# Editing a nanobody against the bacillithiol system protein YtxJ

Target, the redox-active protein YtxJ from Bacteroidota: MLHTEQPTSLNWHDLVSLDQLDELVARSHTRPVAIFKHSTRCGISAMAKFQLEHHWDLHPEEVDMYYLDLLTYRPVSNEIAERFGVWHQSPQLIVLRQGEVAYHTSHSAISVRNLRKALAA

Starting nanobody: QVQLVETGGGLVQPGGSLKLSCAASGSISGIFLMGWYRQAPGKQRELVATMARGRPFYSEDSVKGRFTISRDNAKNTVYLQMNSLKPEDTAVYYCNAEARGRGLPKYWGQGTQVTVSS

This is the structural model for those sequences.
Amino acid sequence: MLHTEQPTSLNWHDLVSLDQLDELVARSHTRPVAIFKHSTRCGISAMAKFQLEHHWDLHPEEVDMYYLDLLTYRPVSNEIAERFGVWHQSPQLIVLRQGEVAYHTSHSAISVRNLRKALAA
Amino acid sequence: QVQLVETGGGLVQPGGSLKLSCAASGSISGIFLMGWYRQAPGKQRELVATMARGRPFYSEDSVKGRFTISRDNAKNTVYLQMNSLKPEDTAVYYCNAEARGRGLPKYWGQGTQVTVSS
């Protein structure tokens, strides 16, 4: 019998509404949550997304990953900056733990390696 | 300012049940999350359950189906139904609320004692 193990792959949860933002803050109380702000017109965003997806090696229970198209869902992007007190960047990765910002980074510092280090902290 | 008032704590025998209530008052329009934490003697405060927009989120212990969180939106009240209580559930239970706003403001009640003993 042939058994094929699927590689670990990144499963994006779409973040498209303020209600979903409230729910992910609640989720952060039971496991870490990461918000990835991405611009579909930005080469740096495209590179960051590629690096996350192609180097992904985290288990699903280590972090819930949320994808935000910051051009399409600008009200959600603006609310994140206001609520969390983190200046907007494009691209940006923000980690929440227990309803608090535990880590944030942007541009070329967005990587699976850096995310893993933040989750271990 | 937000005030949280817990009720429903007490002394109960193992296997018994209690229902905790927490009513929120004051500047409550921004509250999106209400839930329960507990702190046993000598231990850190830990999440029991929280609820956002009718969706519950439970800690590992409450996933065993003994505790149920619910909310009455008209009364701005969150409940914790605790069944099959065990001595290790003995703790002060605190109501918590989180609001939209800069810095994700958090509010705490004074706590209600739950004691489970034979």

Numbering runs sequentially along each chain and follows no antibody scheme. All structures and binding effects here were computed from a model's assessment of the interface, not measured.

The site was mostly helical and rich in charge. On the target helix spanning Asp19 to Thr30, binder arginines met acidic side chains, while hydrophobic binder residues covered Val25, Ala26 and His29. The binder's CDR3 loop also reached target Glu82 to Phe84 on another helix, and target Gly99 and Glu100 nearby. The starting design served as the first running best.

## Mutant 1: Arg102 to Ile, Leu104 to Glu

In CDR3, Arg102 formed a salt bridge with target Glu82, and Leu104 lay against target Arg83 and Phe84. Predicted binding was essentially unchanged, and the edits were not kept. Ile102 settled against target Phe84 and Gly85, while Glu104 found no steady partner. The new packing may have offset the losses.

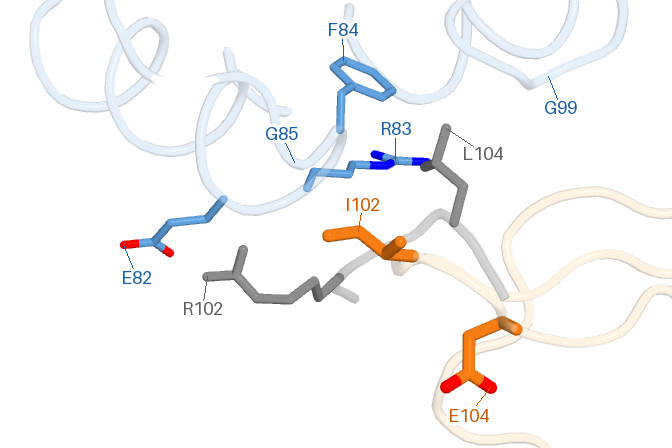
Arg102 to Ile and Leu104 to Glu near target Glu82 to Gly85, with old side chains gray, new ones orange and target residues blue. In every panel, a dashed line is a polar contact in that particular model; only those that persist from model to model count as bonds in the text.

## Mutant 2: Arg100 to Tyr, Gly101 to Glu

CDR3's Arg100 paired with target Asp22 and rested on the like-charged target Arg83, which Gly101 grazed. Predicted affinity fell sharply, and the binder could not be placed reliably. Removing a positive charge and adding a negative one probably suited this acidic region poorly.

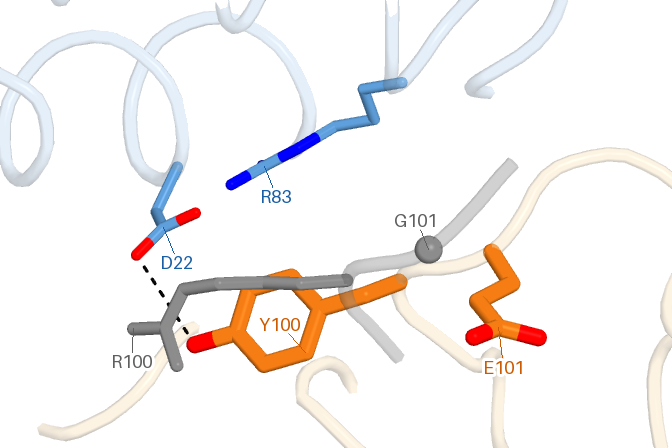
Arg100 to Tyr and Gly101 to Glu, with target Asp22 and Arg83.

## Mutant 3: Phe57 to Ser, Tyr58 to Thr

In CDR2, Phe57 covered target Ala26 and Arg27, while Tyr58 brushed target Thr30. The pair was predicted to weaken binding greatly. No dependable complex emerged, perhaps because small polar side chains could not replace aromatic packing.

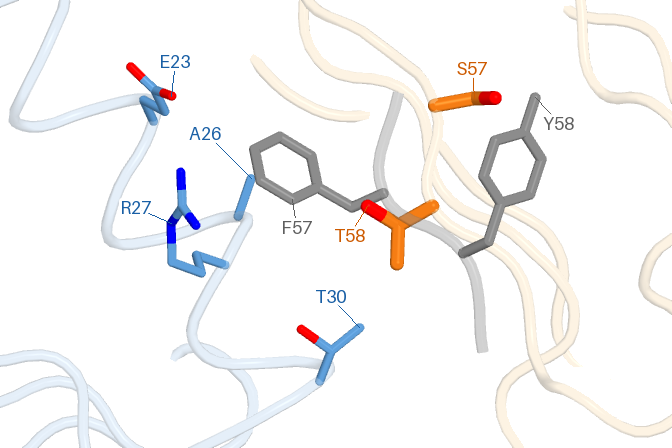
Phe57 to Ser and Tyr58 to Thr, with target Ala26, Arg27 and Thr30.

## Mutant 4: Glu98 to Lys, Lys106 to Asn

CDR3's Glu98 hydrogen-bonded to target His29. Lys106 bonded to the backbone of target Gly99 and paired with target Glu100. Predicted binding was much reduced, and the docking became uncertain. Either edit could have broken a polar anchor of the loop.

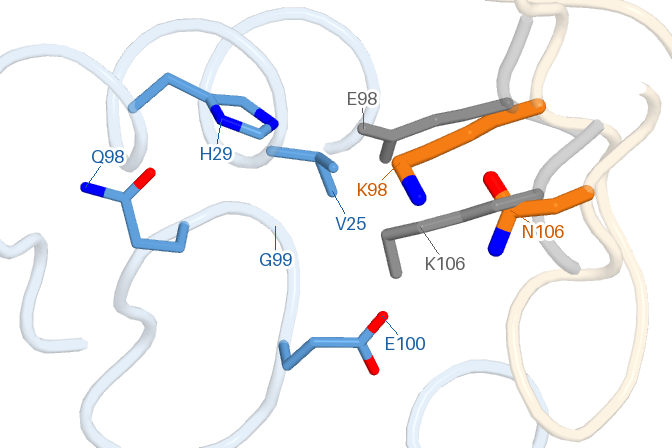
Glu98 to Lys and Lys106 to Asn, with target His29, Gly99 and Glu100.

## Mutant 5: Gly54 to Asp, Arg102 to Glu

Gly54 in CDR2 had no steady contact, and Arg102 paired with target Glu82. Predicted affinity was far lower, with no trustworthy structure. Mutant 1 had tolerated losing that salt bridge, so repulsion from the added acids or a distorted CDR2 seemed likelier causes.

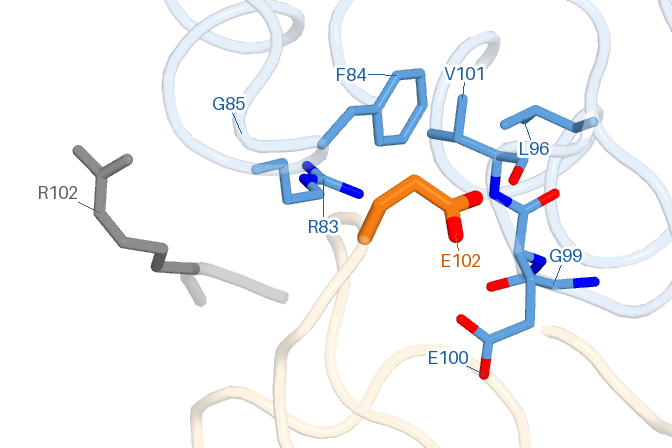
Arg102 to Glu, overlaid on the earlier pose, near target Arg83, Phe84 and Gly85.

## Mutant 6: Leu104 to Trp, Lys106 to Asn

Leu104 touched target Arg83 and Phe84, and Lys106 held target Gly99 and Glu100. Predicted affinity dropped steeply, leaving no reliable contacts to read. Asn106 was a suspect because mutant 4 shared it, though neither mutant isolated it.

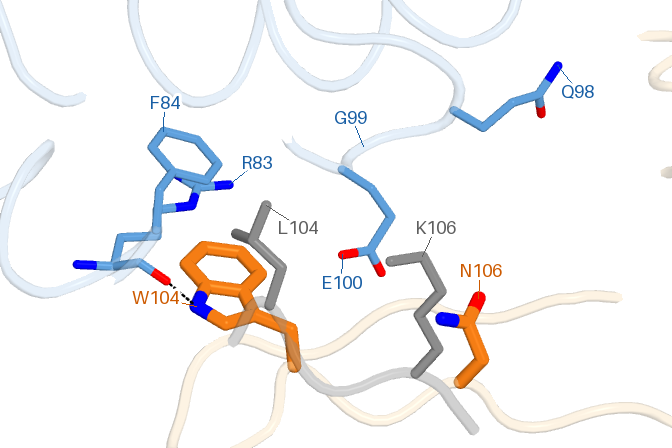
Leu104 to Trp and Lys106 to Asn, with target Arg83, Phe84, Gly99 and Glu100.

## Mutant 7: Phe57 to Tyr, Leu104 to Ile

Phe57 sat on target Ala26 and Arg27, and Leu104 on target Arg83 and Phe84. Predicted binding was improved, and both edits entered the running best. Each retained the old packing, while Tyr57 added a hydrogen bond to target Glu23 and Ile104 reached target Val25. Together these gains apparently outweighed the loss of salt bridges from binder Arg53 and Arg55.

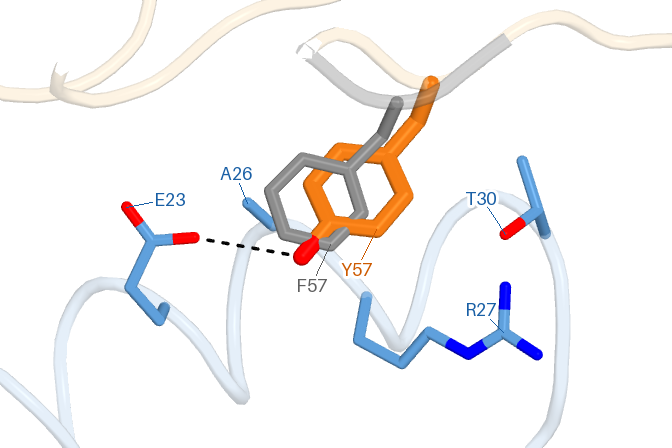
Phe57 to Tyr, with target Glu23, Ala26 and Arg27.

## Mutant 8: Thr50 to Ser, Arg102 to Leu

CDR2's Thr50 lightly touched target Ala26 and His29, and Arg102 still paired with target Glu82. Predicted binding was greatly reduced, with no convincing placement. Since the similar Ile102 had been tolerated, the contacts did not explain this.

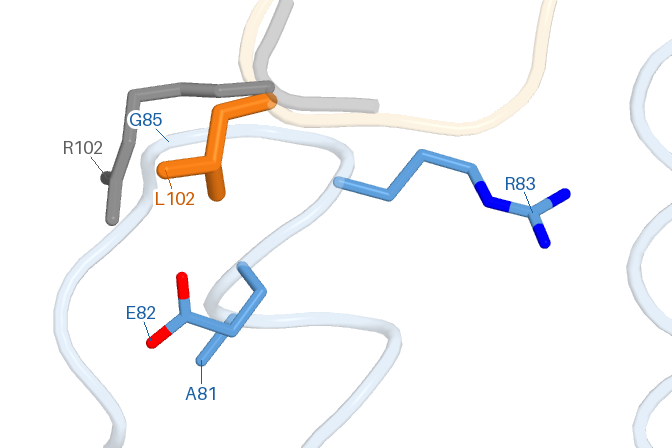
Arg102 to Leu, overlaid on the earlier pose, near target Glu82 and Arg83.

## Mutant 9: Tyr57 to Asp, Arg100 to Lys

Tyr57 bonded to target Glu23, and Arg100 to target Asp22. Predicted affinity fell far below the running best, and the geometry was unresolved. Aspartate may have repelled target Glu23, while lysine kept the charge but lacked arginine's broad hydrogen-bonding group.

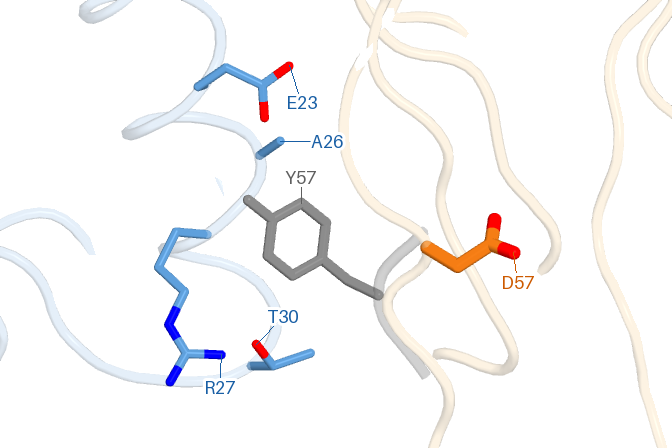
Tyr57 to Asp, overlaid on the earlier pose, near target Glu23, Ala26 and Arg27.

## Mutant 10: Ile28 to Thr, Ile104 to Trp

Ile28 in CDR1 made no steady contact, whereas Ile104 touched target Val25, Arg83 and Phe84. Predicted affinity rose, making this pair part of the running best.

Trp104 kept those contacts, extended to target Leu96, Gly99 and Glu100, and took over binder Gly103's backbone hydrogen bond to target Arg83. Binder Arg100 gained target Leu18 and Asp19 as partners. Thr28 remained unengaged, so the large ring plausibly helped by covering more surface, although it was not tested alone. Mutant 6's result therefore probably reflected more than tryptophan's bulk.

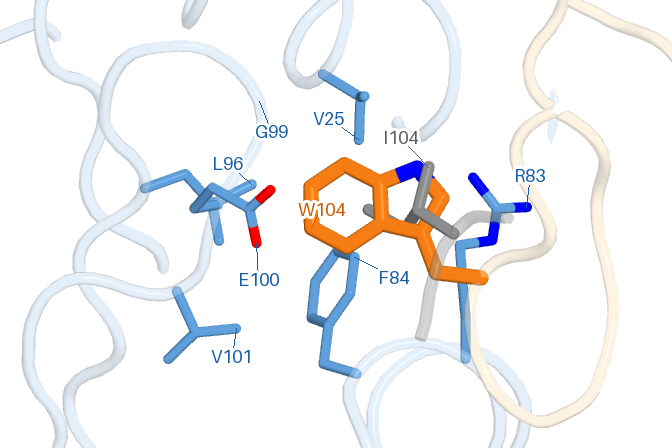
Ile104 to Trp, with target Val25, Arg83, Phe84 and Leu96.

## Mutant 11: Arg100 to Met, Arg102 to Tyr

Arg100 now bridged target Asp19 and Asp22, and Arg102 leaned on target Glu82. These edits were predicted to weaken binding severely, and no clear arrangement appeared. Methionine cannot form salt bridges, which likely contributed.

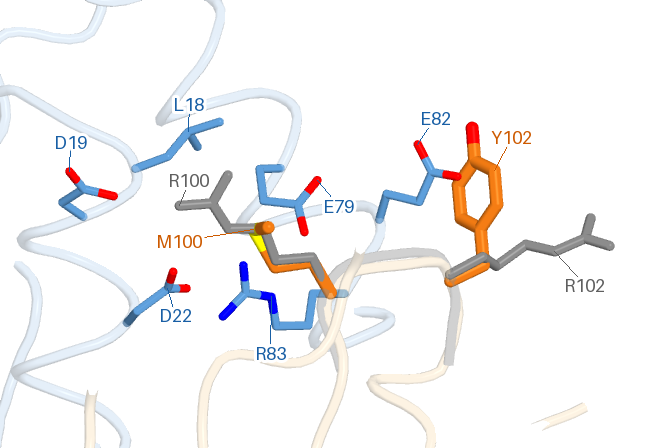
Arg100 to Met and Arg102 to Tyr, overlaid on the earlier pose, near target Asp19, Asp22 and Glu82.

## Mutant 12: Arg100 to Leu, Gly101 to Lys

Arg100 held the same aspartates, while the Gly101 backbone bonded to target Glu79. Predicted affinity was much lower, without a credible complex. A neighbouring lysine apparently could not stand in for the arginine, or losing glycine strained the loop.

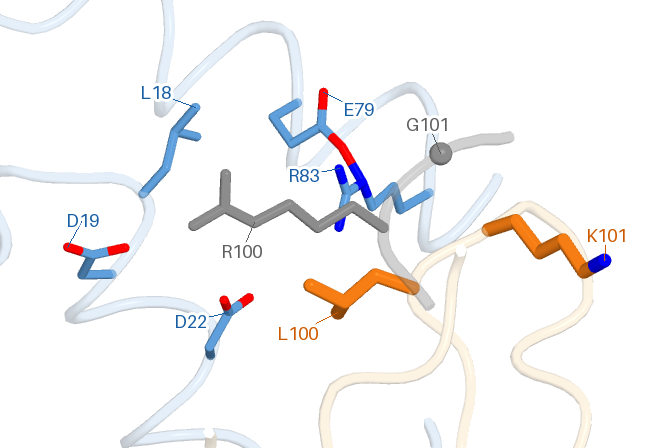
Arg100 to Leu and Gly101 to Lys, with target Asp19, Asp22 and Glu79.

## Mutant 13: Phe32 to Leu, Ala52 to Gln

CDR1's Phe32 nestled among target Asp22, Val25 and Arg83, and CDR2's Ala52 skimmed target Glu23 and Ala26. Predicted binding was sharply reduced, and the binder's position was uncertain. Leucine may have left a gap, or glutamine may have crowded the helix.

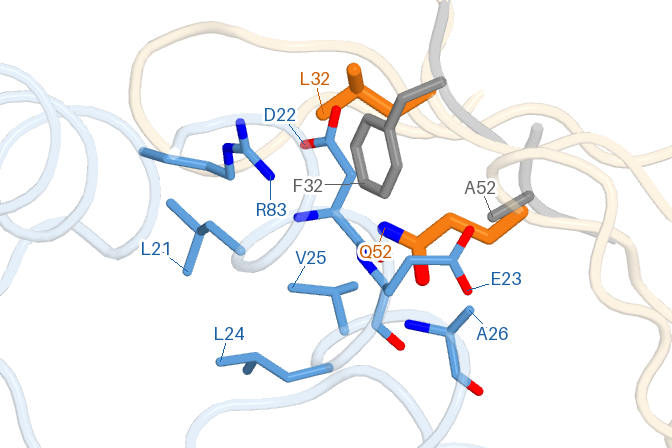
Phe32 to Leu and Ala52 to Gln, overlaid on the earlier pose, near target Asp22, Val25 and Ala26.

## Mutant 14: Arg53 to Ser, Tyr57 to Phe

In the running best, CDR2's Arg53 again paired with target Asp19, and Tyr57 bonded to target Glu23. Predicted affinity fell a long way. Both new residues rested against target Glu23, but the salt bridge and hydrogen bond were gone. Packing seemed a poor substitute for polar partners on this acidic surface.

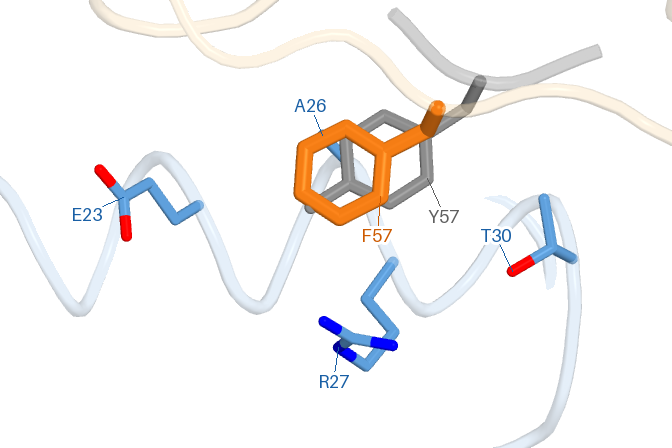
Tyr57 to Phe, with target Glu23, Ala26 and Arg27.

## Mutant 15: Arg55 to Thr, Arg100 to Ser

CDR2's Arg55 lay on target Glu23 near the like-charged target Arg27, and Arg100 engaged target Asp19 and Asp22. Predicted binding was heavily reduced, with no reliable docking. Any relief of repulsion was presumably outweighed by losing both arginines' contacts.

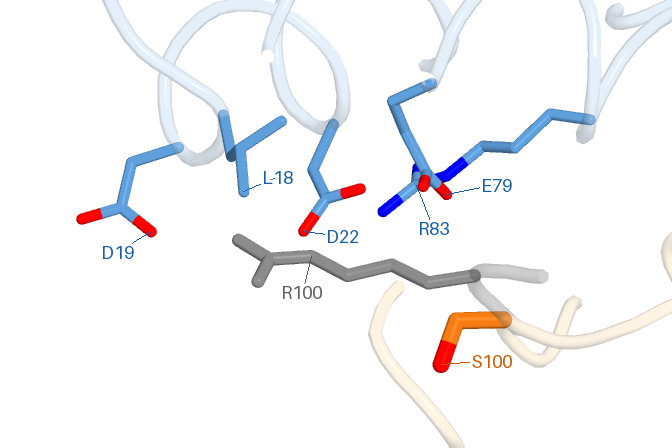
Arg100 to Ser, with target Leu18, Asp19 and Asp22.

## Mutant 16: Arg53 to Asn, Lys106 to Asn

Arg53 paired with target Asp19, while Lys106 now only grazed target Gly99 and Glu100. Predicted affinity was far lower, and the complex was poorly defined. Losing positive charge near target acids was a plausible cause.

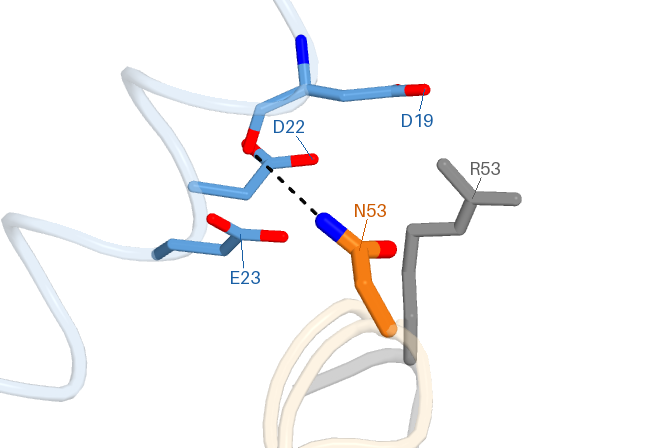
Arg53 to Asn, with target Asp19, Asp22 and Glu23.

## Mutant 17: Tyr57 to Phe, Gly101 to Ala

Tyr57 hydrogen-bonded to target Glu23, and the Gly101 backbone to target Glu79. The edits were predicted to weaken binding greatly. Both bonds vanished, and binder Arg100 traded target Asp19 for Glu79. As in mutant 14, the missing hydroxyl may have mattered, but alanine could also have reshaped CDR3.

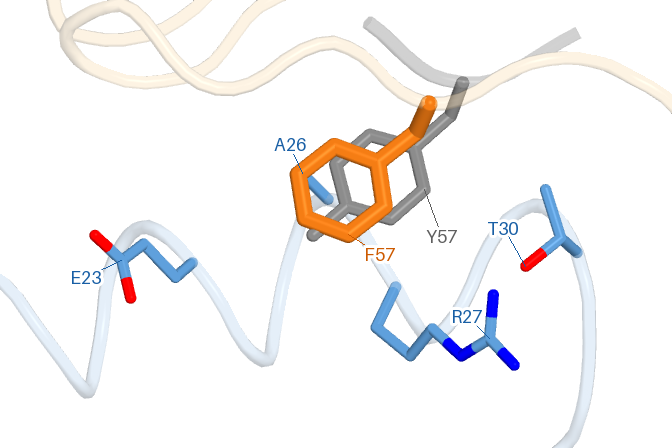
Tyr57 to Phe, with target Glu23, Ala26, Arg27 and Thr30.

## What this target wants from a binder

The overall best was mutant 10, which differed from the start by Ile28 to Thr, Phe57 to Tyr and Leu104 to Trp.

Final sequence: QVQLVETGGGLVQPGGSLKLSCAASGSTSGIFLMGWYRQAPGKQRELVATMARGRPYYSEDSVKGRFTISRDNAKNTVYLQMNSLKPEDTAVYYCNAEARGRGWPKYWGQGTQVTVSS

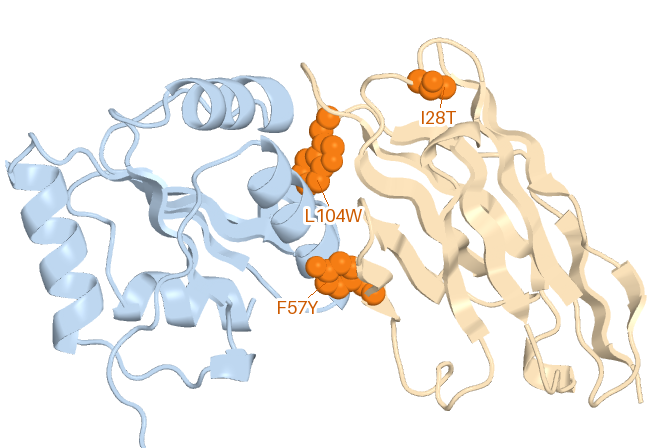
The final complex, with the target pale blue, the binder pale orange and side chains that differ from the start as orange spheres.

The predictions favored tryptophan at binder position 104, spanning target Val25, Phe84 and Leu96. At position 57 they favored tyrosine, whose ring covered target Ala26 and Arg27 while its hydroxyl could reach Glu23. They also favored keeping binder Arg100 against target Asp19 and Asp22, since every mutant that replaced it fared far worse, even with lysine.

Around these, the preferred binder kept aromatic Phe32, flexible Gly101, positive Arg53 and Lys106, and Glu98 as a partner for target His29. The predictions generally discouraged shrinking the contacting aromatics, removing positive charge or adding acids near the target's own. Because edits always came in pairs, each single-position preference remains an inference.